# Designing a nanobody against SpoVG

The target was the putative septation protein SpoVG from Oscillospiraceae.

Target sequence: MATKKANNASQSKIPVSAKIDRMIERENATVKAYASVNIGGAFVIKDIAVVDGQKGMFARMPFRSYKTGSGETKYSDIAFALTDEARQSLNDAVLGAYREAMEESEDELPDEYESPAQKM

Starting nanobody, numbered sequentially rather than by an antibody scheme: EVQLVESGGGLVQAGGSLRLSCAASGRTFGIVSTGWFRQAPGKERTFVARIRLFSGKTYYADSVKGRFTISRDNAKNTVYLQMNSLKPEDTAIYYCAAFVARVPGKFSIYWGQGTQVTVSS

Here is the predicted structure of the unmutated complex.
Amino acid sequence: MATKKANNASQSKIPVSAKIDRMIERENATVKAYASVNIGGAFVIKDIAVVDGQKGMFARMPFRSYKTGSGETKYSDIAFALTDEARQSLNDAVLGAYREAMEESEDELPDEYESPAQKM
Amino acid sequence: EVQLVESGGGLVQAGGSLRLSCAASGRTFGIVSTGWFRQAPGKERTFVARIRLFSGKTYYADSVKGRFTISRDNAKNTVYLQMNSLKPEDTAIYYCAAFVARVPGKFSIYWGQGTQVTVSS
């Protein structure tokens, strides 16, 4: 049986909402912004990066680096999604908040792109 | 990285109607608005209409208000320009432009190849 949900309590969708905390204003930066997500009205994860990667835009979870006994640098996520559904929900919320913020910045477009032919 | 293809241009008599389409492909995530501009022979390219893709807000040049309607279908990455009550003065090459935001308040503009609209009297 495909997609059988054995019980409703184990299949709940946790609401995820996001906000942009800081925009990165360097045009060639790979990290475009930092965001926070609110999980179920109960927890907040900060320092989620909006990344313009080779495969497209995505949300990157916060991580830390550390050195091993051999001196090698390694990375570990501080927080992460346990299911593909949760990962997608977080990604969609973060990227949606980013797109909304970028659209709102359009109020700064030069007059020739928003005003009817005033100069032409 | 963003490609725009216009369609729907052609020859029409004054008082007639045309609908232009602008289909976007490639890295379309960053497009925040799409607009139409036109260029008559020997003249500079001028603004016609623009739509913000997320909010749906629209903007029109005074010369087309009440006659042209811009709309979008985000599922198809397509923007439309419905042109009614066409006049010979509307004769031009119509270009689609996508405004891609890279940082707040700074945009790159991607242009289509243009589609000819000719309105005969």
């Amino acid at each position: 049986m495909a997609t059988k949900k054995a019980n409703n309590a184990s299949q709940s969708k946790i609401p995820v909402s996001a906000k942009i905390d800081r925009m990165i204003e360097r045009e060639n930066a790979t990290v475009k912004a930092y965001a926070s997500v609110n999980i179920g009205g109960a927890f907040v994860i900060k320092d989620i990066a909006v990344v313009d990667g080779q495969k497209g835009m995505f949300a990157r979870m916060p991580f830390r680096s550390y050195k091993t006994g051999s001196g090698e640098t390694k990375y570990s996520d501080i927080a992460f999604a346990l299911t593909d559904e949760a990962r997608q929900s977080l990604n969609d919320a973060v990227l949606g908040a980013y797109r909304e913020a970028m659209e709102e910045s359009e109020d700064e477009l030069p007059d020739e792109y928003e005003s009817p032919a005033q100069k032409m | 990285e963003v490609q725009l293809v216009e369609s729907g241009g052609g020859l029409v008599q004054a008082g007639g109607s045309l609908r232009l389409s602008c289909a976007a492909s490639g890295r379309t995530f960053g497009i925040v608005s799409t607009g139409w501009f036109r260029q008559a022979p020997g003249k500079e390219r001028t603004f016609v209409a623009r739509i913000r893709l997320f909010s749906g807000k629209t903007y029109y040049a005074d010369s087309v208000k009440g006659r042209f309607t811009i709309s979008r279908d985000n599922a198809k990455n397509t923007v439309y320009l419905q042109m009614n009550s066409l006049k010979p003065e509307d004769t031009a090459i119509y270009y689609c432009a996508a405004f891609v935001a890279r940082v707040p308040g700074k945009f790159s503009i991607y242009w289509g190849q243009g589609t000819q609209v000719t309105v005969s009297s």

The structures here were modeled, so every effect on binding is a prediction, not a measurement.

## Trial 1: Position 103

We began in the nanobody's CDR3, changing valine 103 to serine. The valine rested against the target's Glu25 and Glu27.

The mutant ranked about level with the starting design, which remained our baseline. Serine only grazed those glutamates and the binder shifted, so this contact seemed dispensable at that stage.

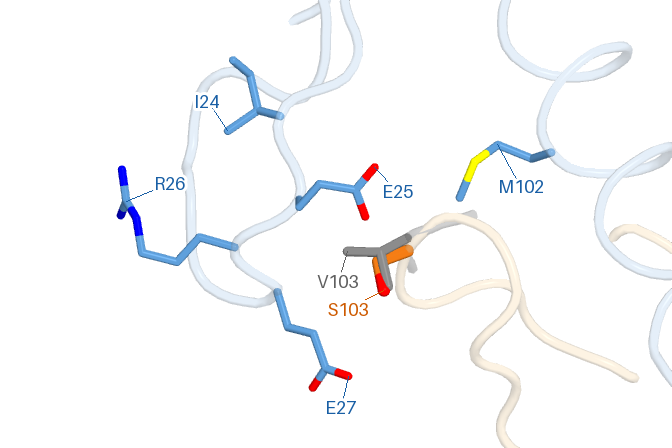
Valine 103 (gray) to serine (orange), with target Glu25, Glu27 and Met102 in blue. The close-ups each come from a single predicted structure, whose polar contacts are dashed; a bond that most other predictions lack is treated as absent in the text.

## Trial 2: Position 33

In CDR1, we took serine 33 to threonine. The serine donated a hydrogen bond to target Glu106.

The ranking hardly moved, and the baseline stood. Threonine kept the bond, and its extra methyl group apparently added little.

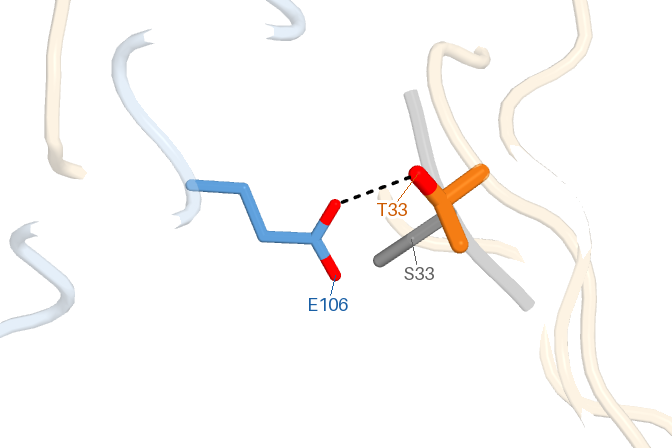
Serine 33 to threonine, beside target Glu106.

## Trial 3: Position 105

Back in CDR3 came glycine 105 to glutamate. The glycine made a backbone hydrogen bond with target Ser105.

This ranked worse and was dropped. The model could not place the binder reliably, but repulsion from nearby target Glu108 was a plausible cause.

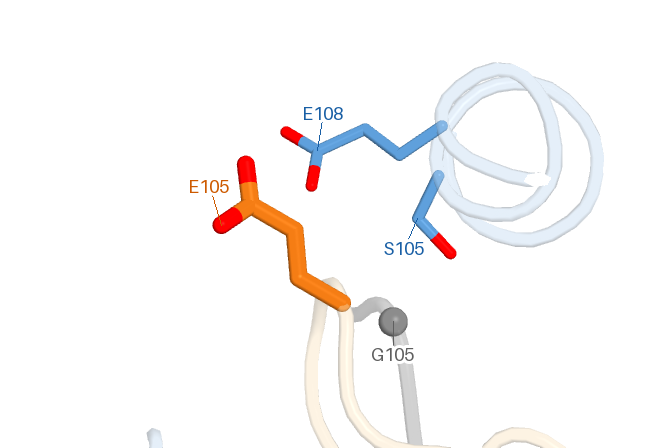
Glycine 105 to glutamate, near target Ser105 and Glu108.

## Trial 4: Position 107

Next was phenylalanine 107 to methionine, also in CDR3. The ring lay against the target's Ser105, Glu106 and Leu109.

It ranked much like the baseline, which we kept. The binding geometry was uncertain, so methionine's contacts could not be read.

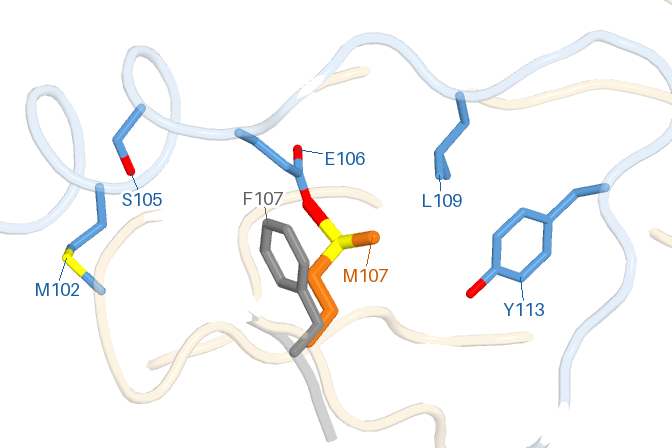
Phenylalanine 107 to methionine, with target Ser105, Glu106 and Leu109.

## Trial 5: Position 107

At the same spot, against those same target residues, we tried phenylalanine 107 to valine.

The result was a tie, leaving phenylalanine in place. Valine scarcely reached target Glu106, which suggested that the ring's packing contributed little.

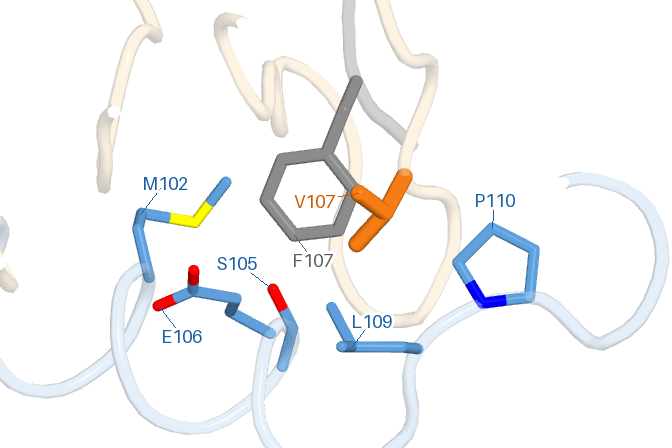
Phenylalanine 107 to valine, with target Ser105, Glu106 and Leu109.

## Trial 6: Positions 54 and 103

Here two mutations came together: phenylalanine 54 to tyrosine in CDR2, and valine 103 to isoleucine. Phe54 touched target Glu100 and made a backbone hydrogen bond with target Glu103, while Val103 met target Glu25 and Glu27.

The pair ranked better and became the baseline. Tyrosine kept the backbone bond and leaned on target Arg99 and Glu103, and isoleucine added contact with target Arg26. Fuller packing may have helped, though this trial could not separate the mutations.

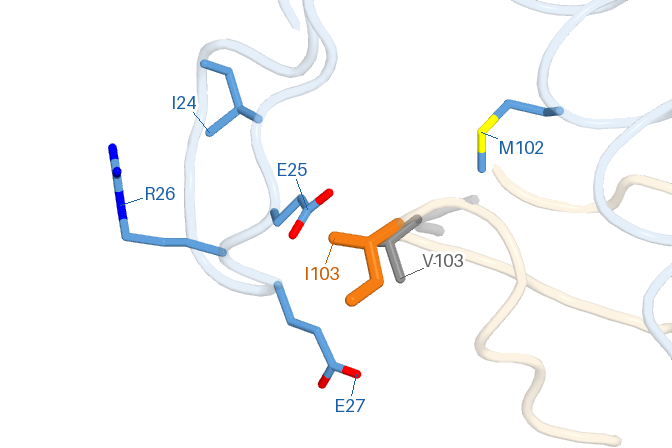
Valine 103 to isoleucine, against target Glu25, Arg26 and Glu27.

## Trial 7: Position 33

We returned to the hydrogen bond with target Glu106, changing serine 33 to aspartate.

The design ranked worse, so serine stayed. Aspartate brought a negative charge close to target Glu103, the binder moved, and its Arg50 and Arg52 lost their salt bridges to target Glu106. An acid probably suited this acidic helix poorly, whereas a neutral hydroxyl could bond to it.

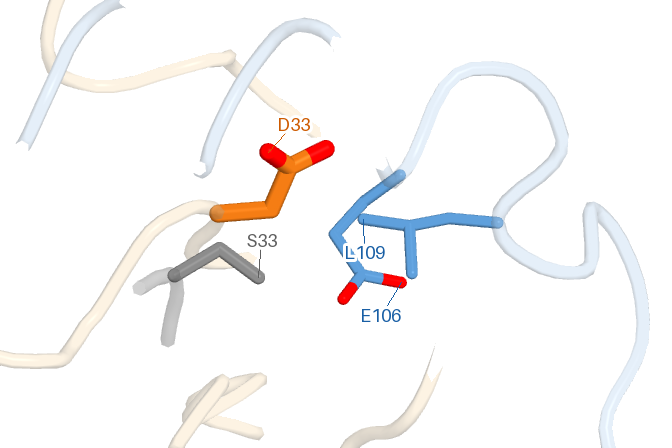
Serine 33 to aspartate, near target Glu106 and Leu109.

## Trial 8: Positions 33 and 103

We then combined serine 33 to glutamine with isoleucine 103 to proline. The serine bonded to target Glu106, and the isoleucine lay along target Glu25, Arg26 and Glu27.

This combination ranked far worse and was discarded. No dependable binding geometry emerged. Glutamine might have crowded its site, or proline might have distorted CDR3, but neither could be singled out.

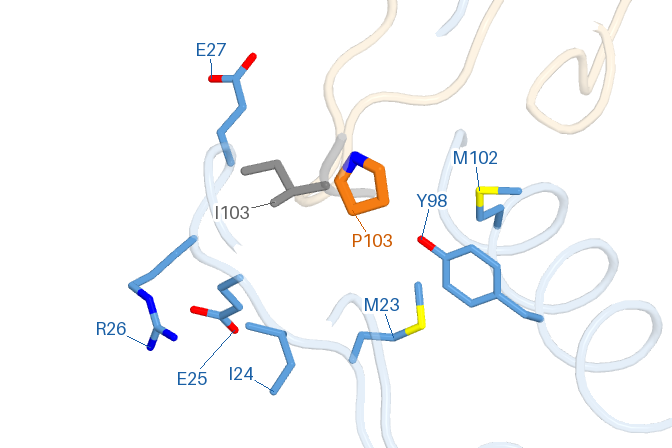
Isoleucine 103 to proline, with target Glu25, Arg26 and Glu27.

## Trial 9: Position 105

Now came glycine 105 to arginine, where the binder had only its backbone bond to target Ser105.

Arginine ranked better and joined the baseline. It preserved that bond and formed salt bridges with target Glu25 and Glu108, while the binder's Arg102 gained hydrogen bonds to target Glu27 and Lys32. Recall that glutamate here had ranked worse: charge complementarity was the likely explanation for both results.

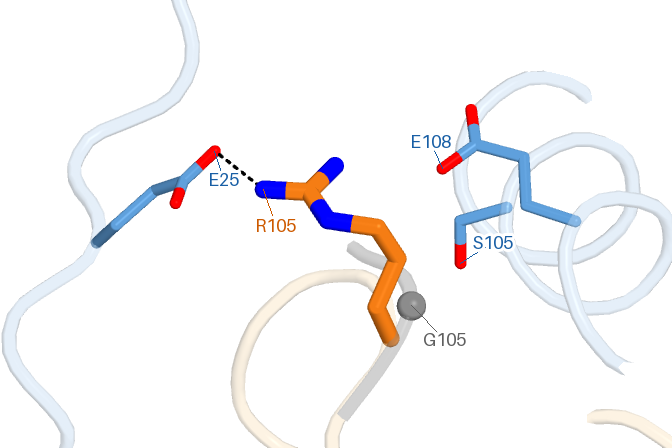
Glycine 105 to arginine, among target Glu25, Ser105 and Glu108.

## Trial 10: Positions 54 and 107

This trial paired tyrosine 54 to lysine with phenylalanine 107 to serine. In the baseline, the tyrosine covered target Gly96, Arg99 and Glu100, and the phenylalanine touched target Glu106 and Leu109.

Together they ranked far worse, and neither was kept. Lysine retained the backbone bond to target Glu103 but lost touch with target Arg99, while serine merely brushed target Glu106. The earlier tolerance at 107 cast some suspicion on the lysine, although serine was never tested alone.

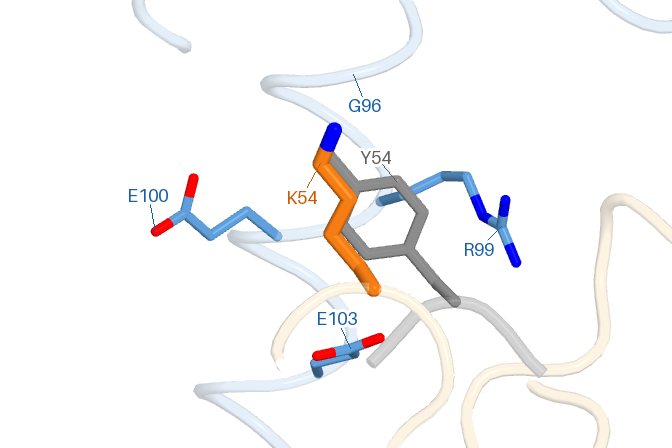
Tyrosine 54 to lysine, with target Gly96, Arg99, Glu100 and Glu103.

## Trial 11: Position 30

In CDR1 we changed glycine 30 to phenylalanine. The glycine had no consistent contact with the target.

This one ranked far better, giving us a new baseline. The ring settled against Asp52 and Met57 on the target's strands. It probably covered unused surface, extending the hydrophobic contact that the binder's Phe29 already made with that methionine.

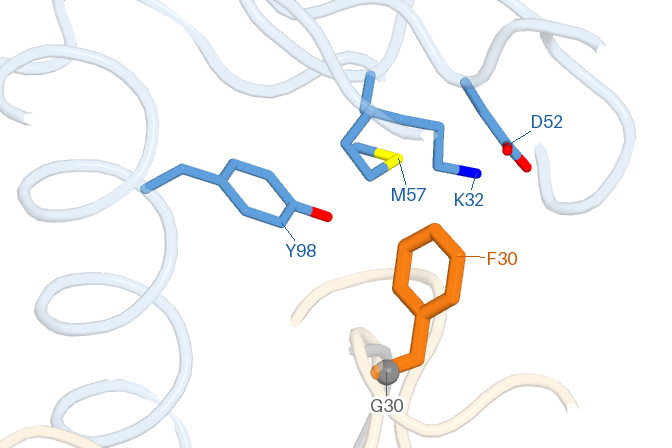
Glycine 30 to phenylalanine, beside target Asp52 and Met57.

## Trial 12: Position 103

We next reverted isoleucine 103 to valine. The isoleucine was then resting on target Glu25 and Arg26.

The ranking was essentially unchanged, and isoleucine stayed. Valine touched both residues, along with target Glu27. Either branched side chain seemed adequate, hinting that Tyr54 had supplied the gain in trial 6, though the background had since changed.

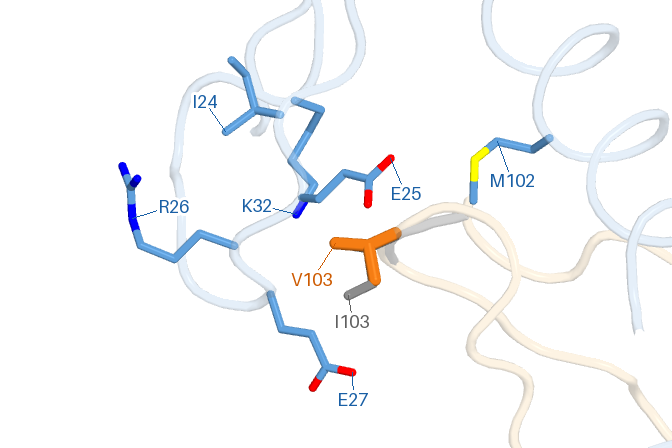
Isoleucine 103 to valine, against target Glu25, Arg26 and Glu27.

## Trial 13: Position 31

Then came isoleucine 31 to leucine, at a CDR1 position that only skimmed target Arg99.

Leucine ranked far worse, and the baseline held. Its contact was just as faint, though the binder's Arg52 lost a hydrogen bond to the backbone of target Glu103. The contacts did not explain so large a drop; perhaps isoleucine's branching supported the loop's shape.

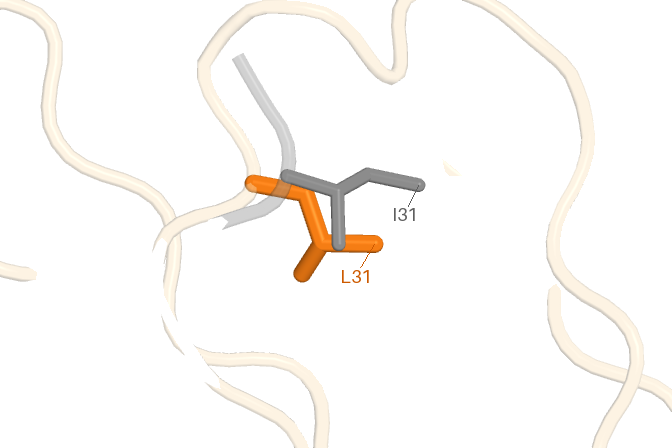
Isoleucine 31 to leucine, with no target residue near enough to draw.

## Trial 14: Position 103

We changed isoleucine 103 to serine, replacing the side chain that lay on target Glu25 and Arg26.

The mutant ranked far worse and was set aside. Serine made only glancing contact, and the binder repositioned. Its Arg102 lost bonds to target Lys32 and Asp52 while gaining a salt bridge to target Glu27, and its Pro104 left target Met102. Remember that serine had been tolerated in trial 1. The remodeled interface may have depended more on a nonpolar support here.

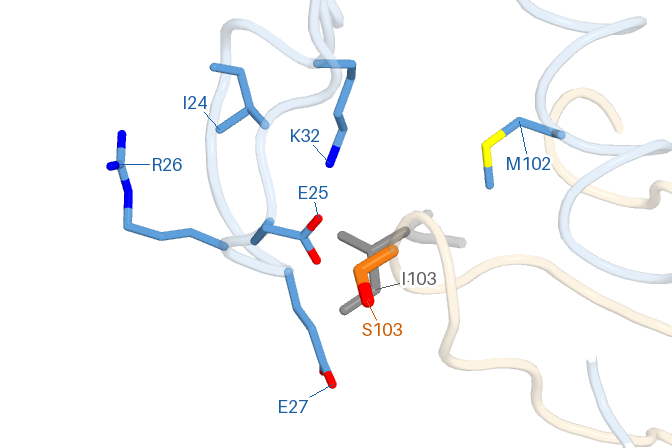
Isoleucine 103 to serine, near target Glu25, Arg26 and Glu27.

## Trial 15: Position 29

In CDR1 we tried phenylalanine 29 to tyrosine. The ring sat among the target's Met57, Leu95, Tyr98 and Arg99.

The two designs ranked about equally, so phenylalanine remained. Tyrosine kept these contacts except for target Leu95, suggesting that the site accepted a hydroxyl without rewarding it.

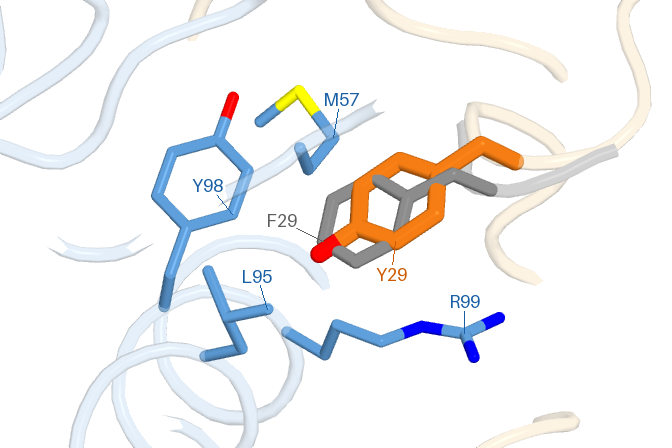
Phenylalanine 29 to tyrosine, among target Met57, Leu95, Tyr98 and Arg99.

## Trial 16: Position 103

We also tested isoleucine 103 to asparagine, again at the contact with target Glu25 and Arg26.

Asparagine ranked far worse and was not adopted. It touched target Glu25 and Glu27, but the binder's Arg105 lost its backbone bond to target Ser105 and its packing against target Ser105 and Glu108. As in trial 14, a polar residue appeared to unsettle its CDR3 neighbors.

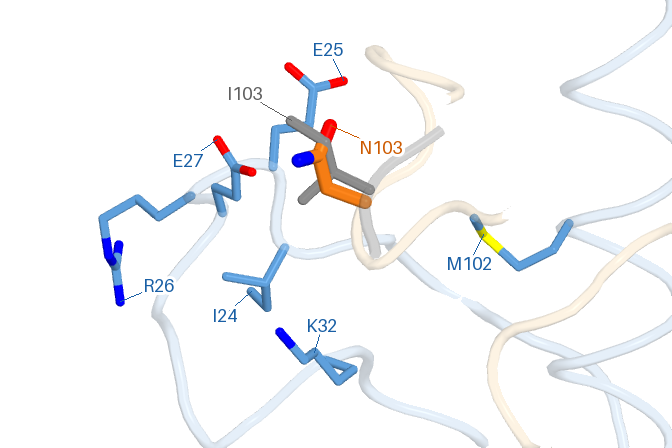
Isoleucine 103 to asparagine, near target Glu25, Arg26 and Glu27.

## What the target wanted

The best design came from trial 11 and carried Phe30, Tyr54, Ile103 and Arg105. It ranked far better than the start, with a confidently predicted interface.

Final sequence: EVQLVESGGGLVQAGGSLRLSCAASGRTFFIVSTGWFRQAPGKERTFVARIRLYSGKTYYADSVKGRFTISRDNAKNTVYLQMNSLKPEDTAIYYCAAFVARIPRKFSIYWGQGTQVTVSS

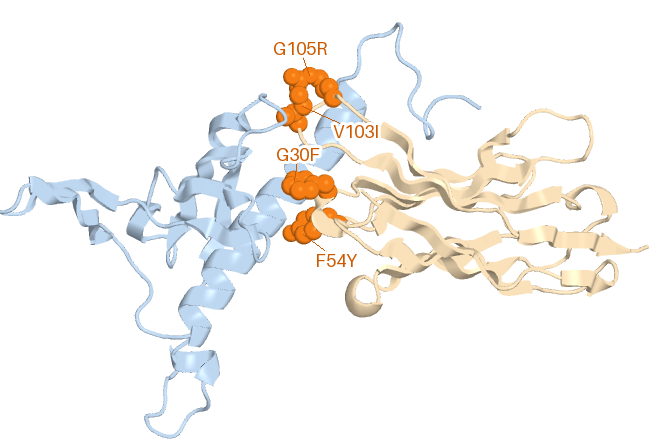
The final complex, with the target in pale blue, the binder in pale orange and the mutated side chains as orange spheres.

The predictions favored aromatic rings at binder positions 29 and 30, covering the patch around target Met57, and probably tyrosine at 54, against the target's helix. They favored arginine at binder position 105, between target Glu25 and Glu108, supported by isoleucine or valine at 103.

Other modeled anchors were never mutated. The binder's Arg50 and Arg52 paired with target Glu106, its Arg27 and Arg102 paired with target Asp52, and its residues 52 to 55 hydrogen-bonded to target Glu103.

On the binder, position 33 accepted serine or threonine, and 107 tolerated smaller hydrophobic residues. The predictions argued against acids at 33 or 105, leucine at 31, and polar residues at 103 once the surrounding contacts had formed. Overall, they favored positive charge facing the target's acidic residues and aromatic bulk over its hydrophobic patch.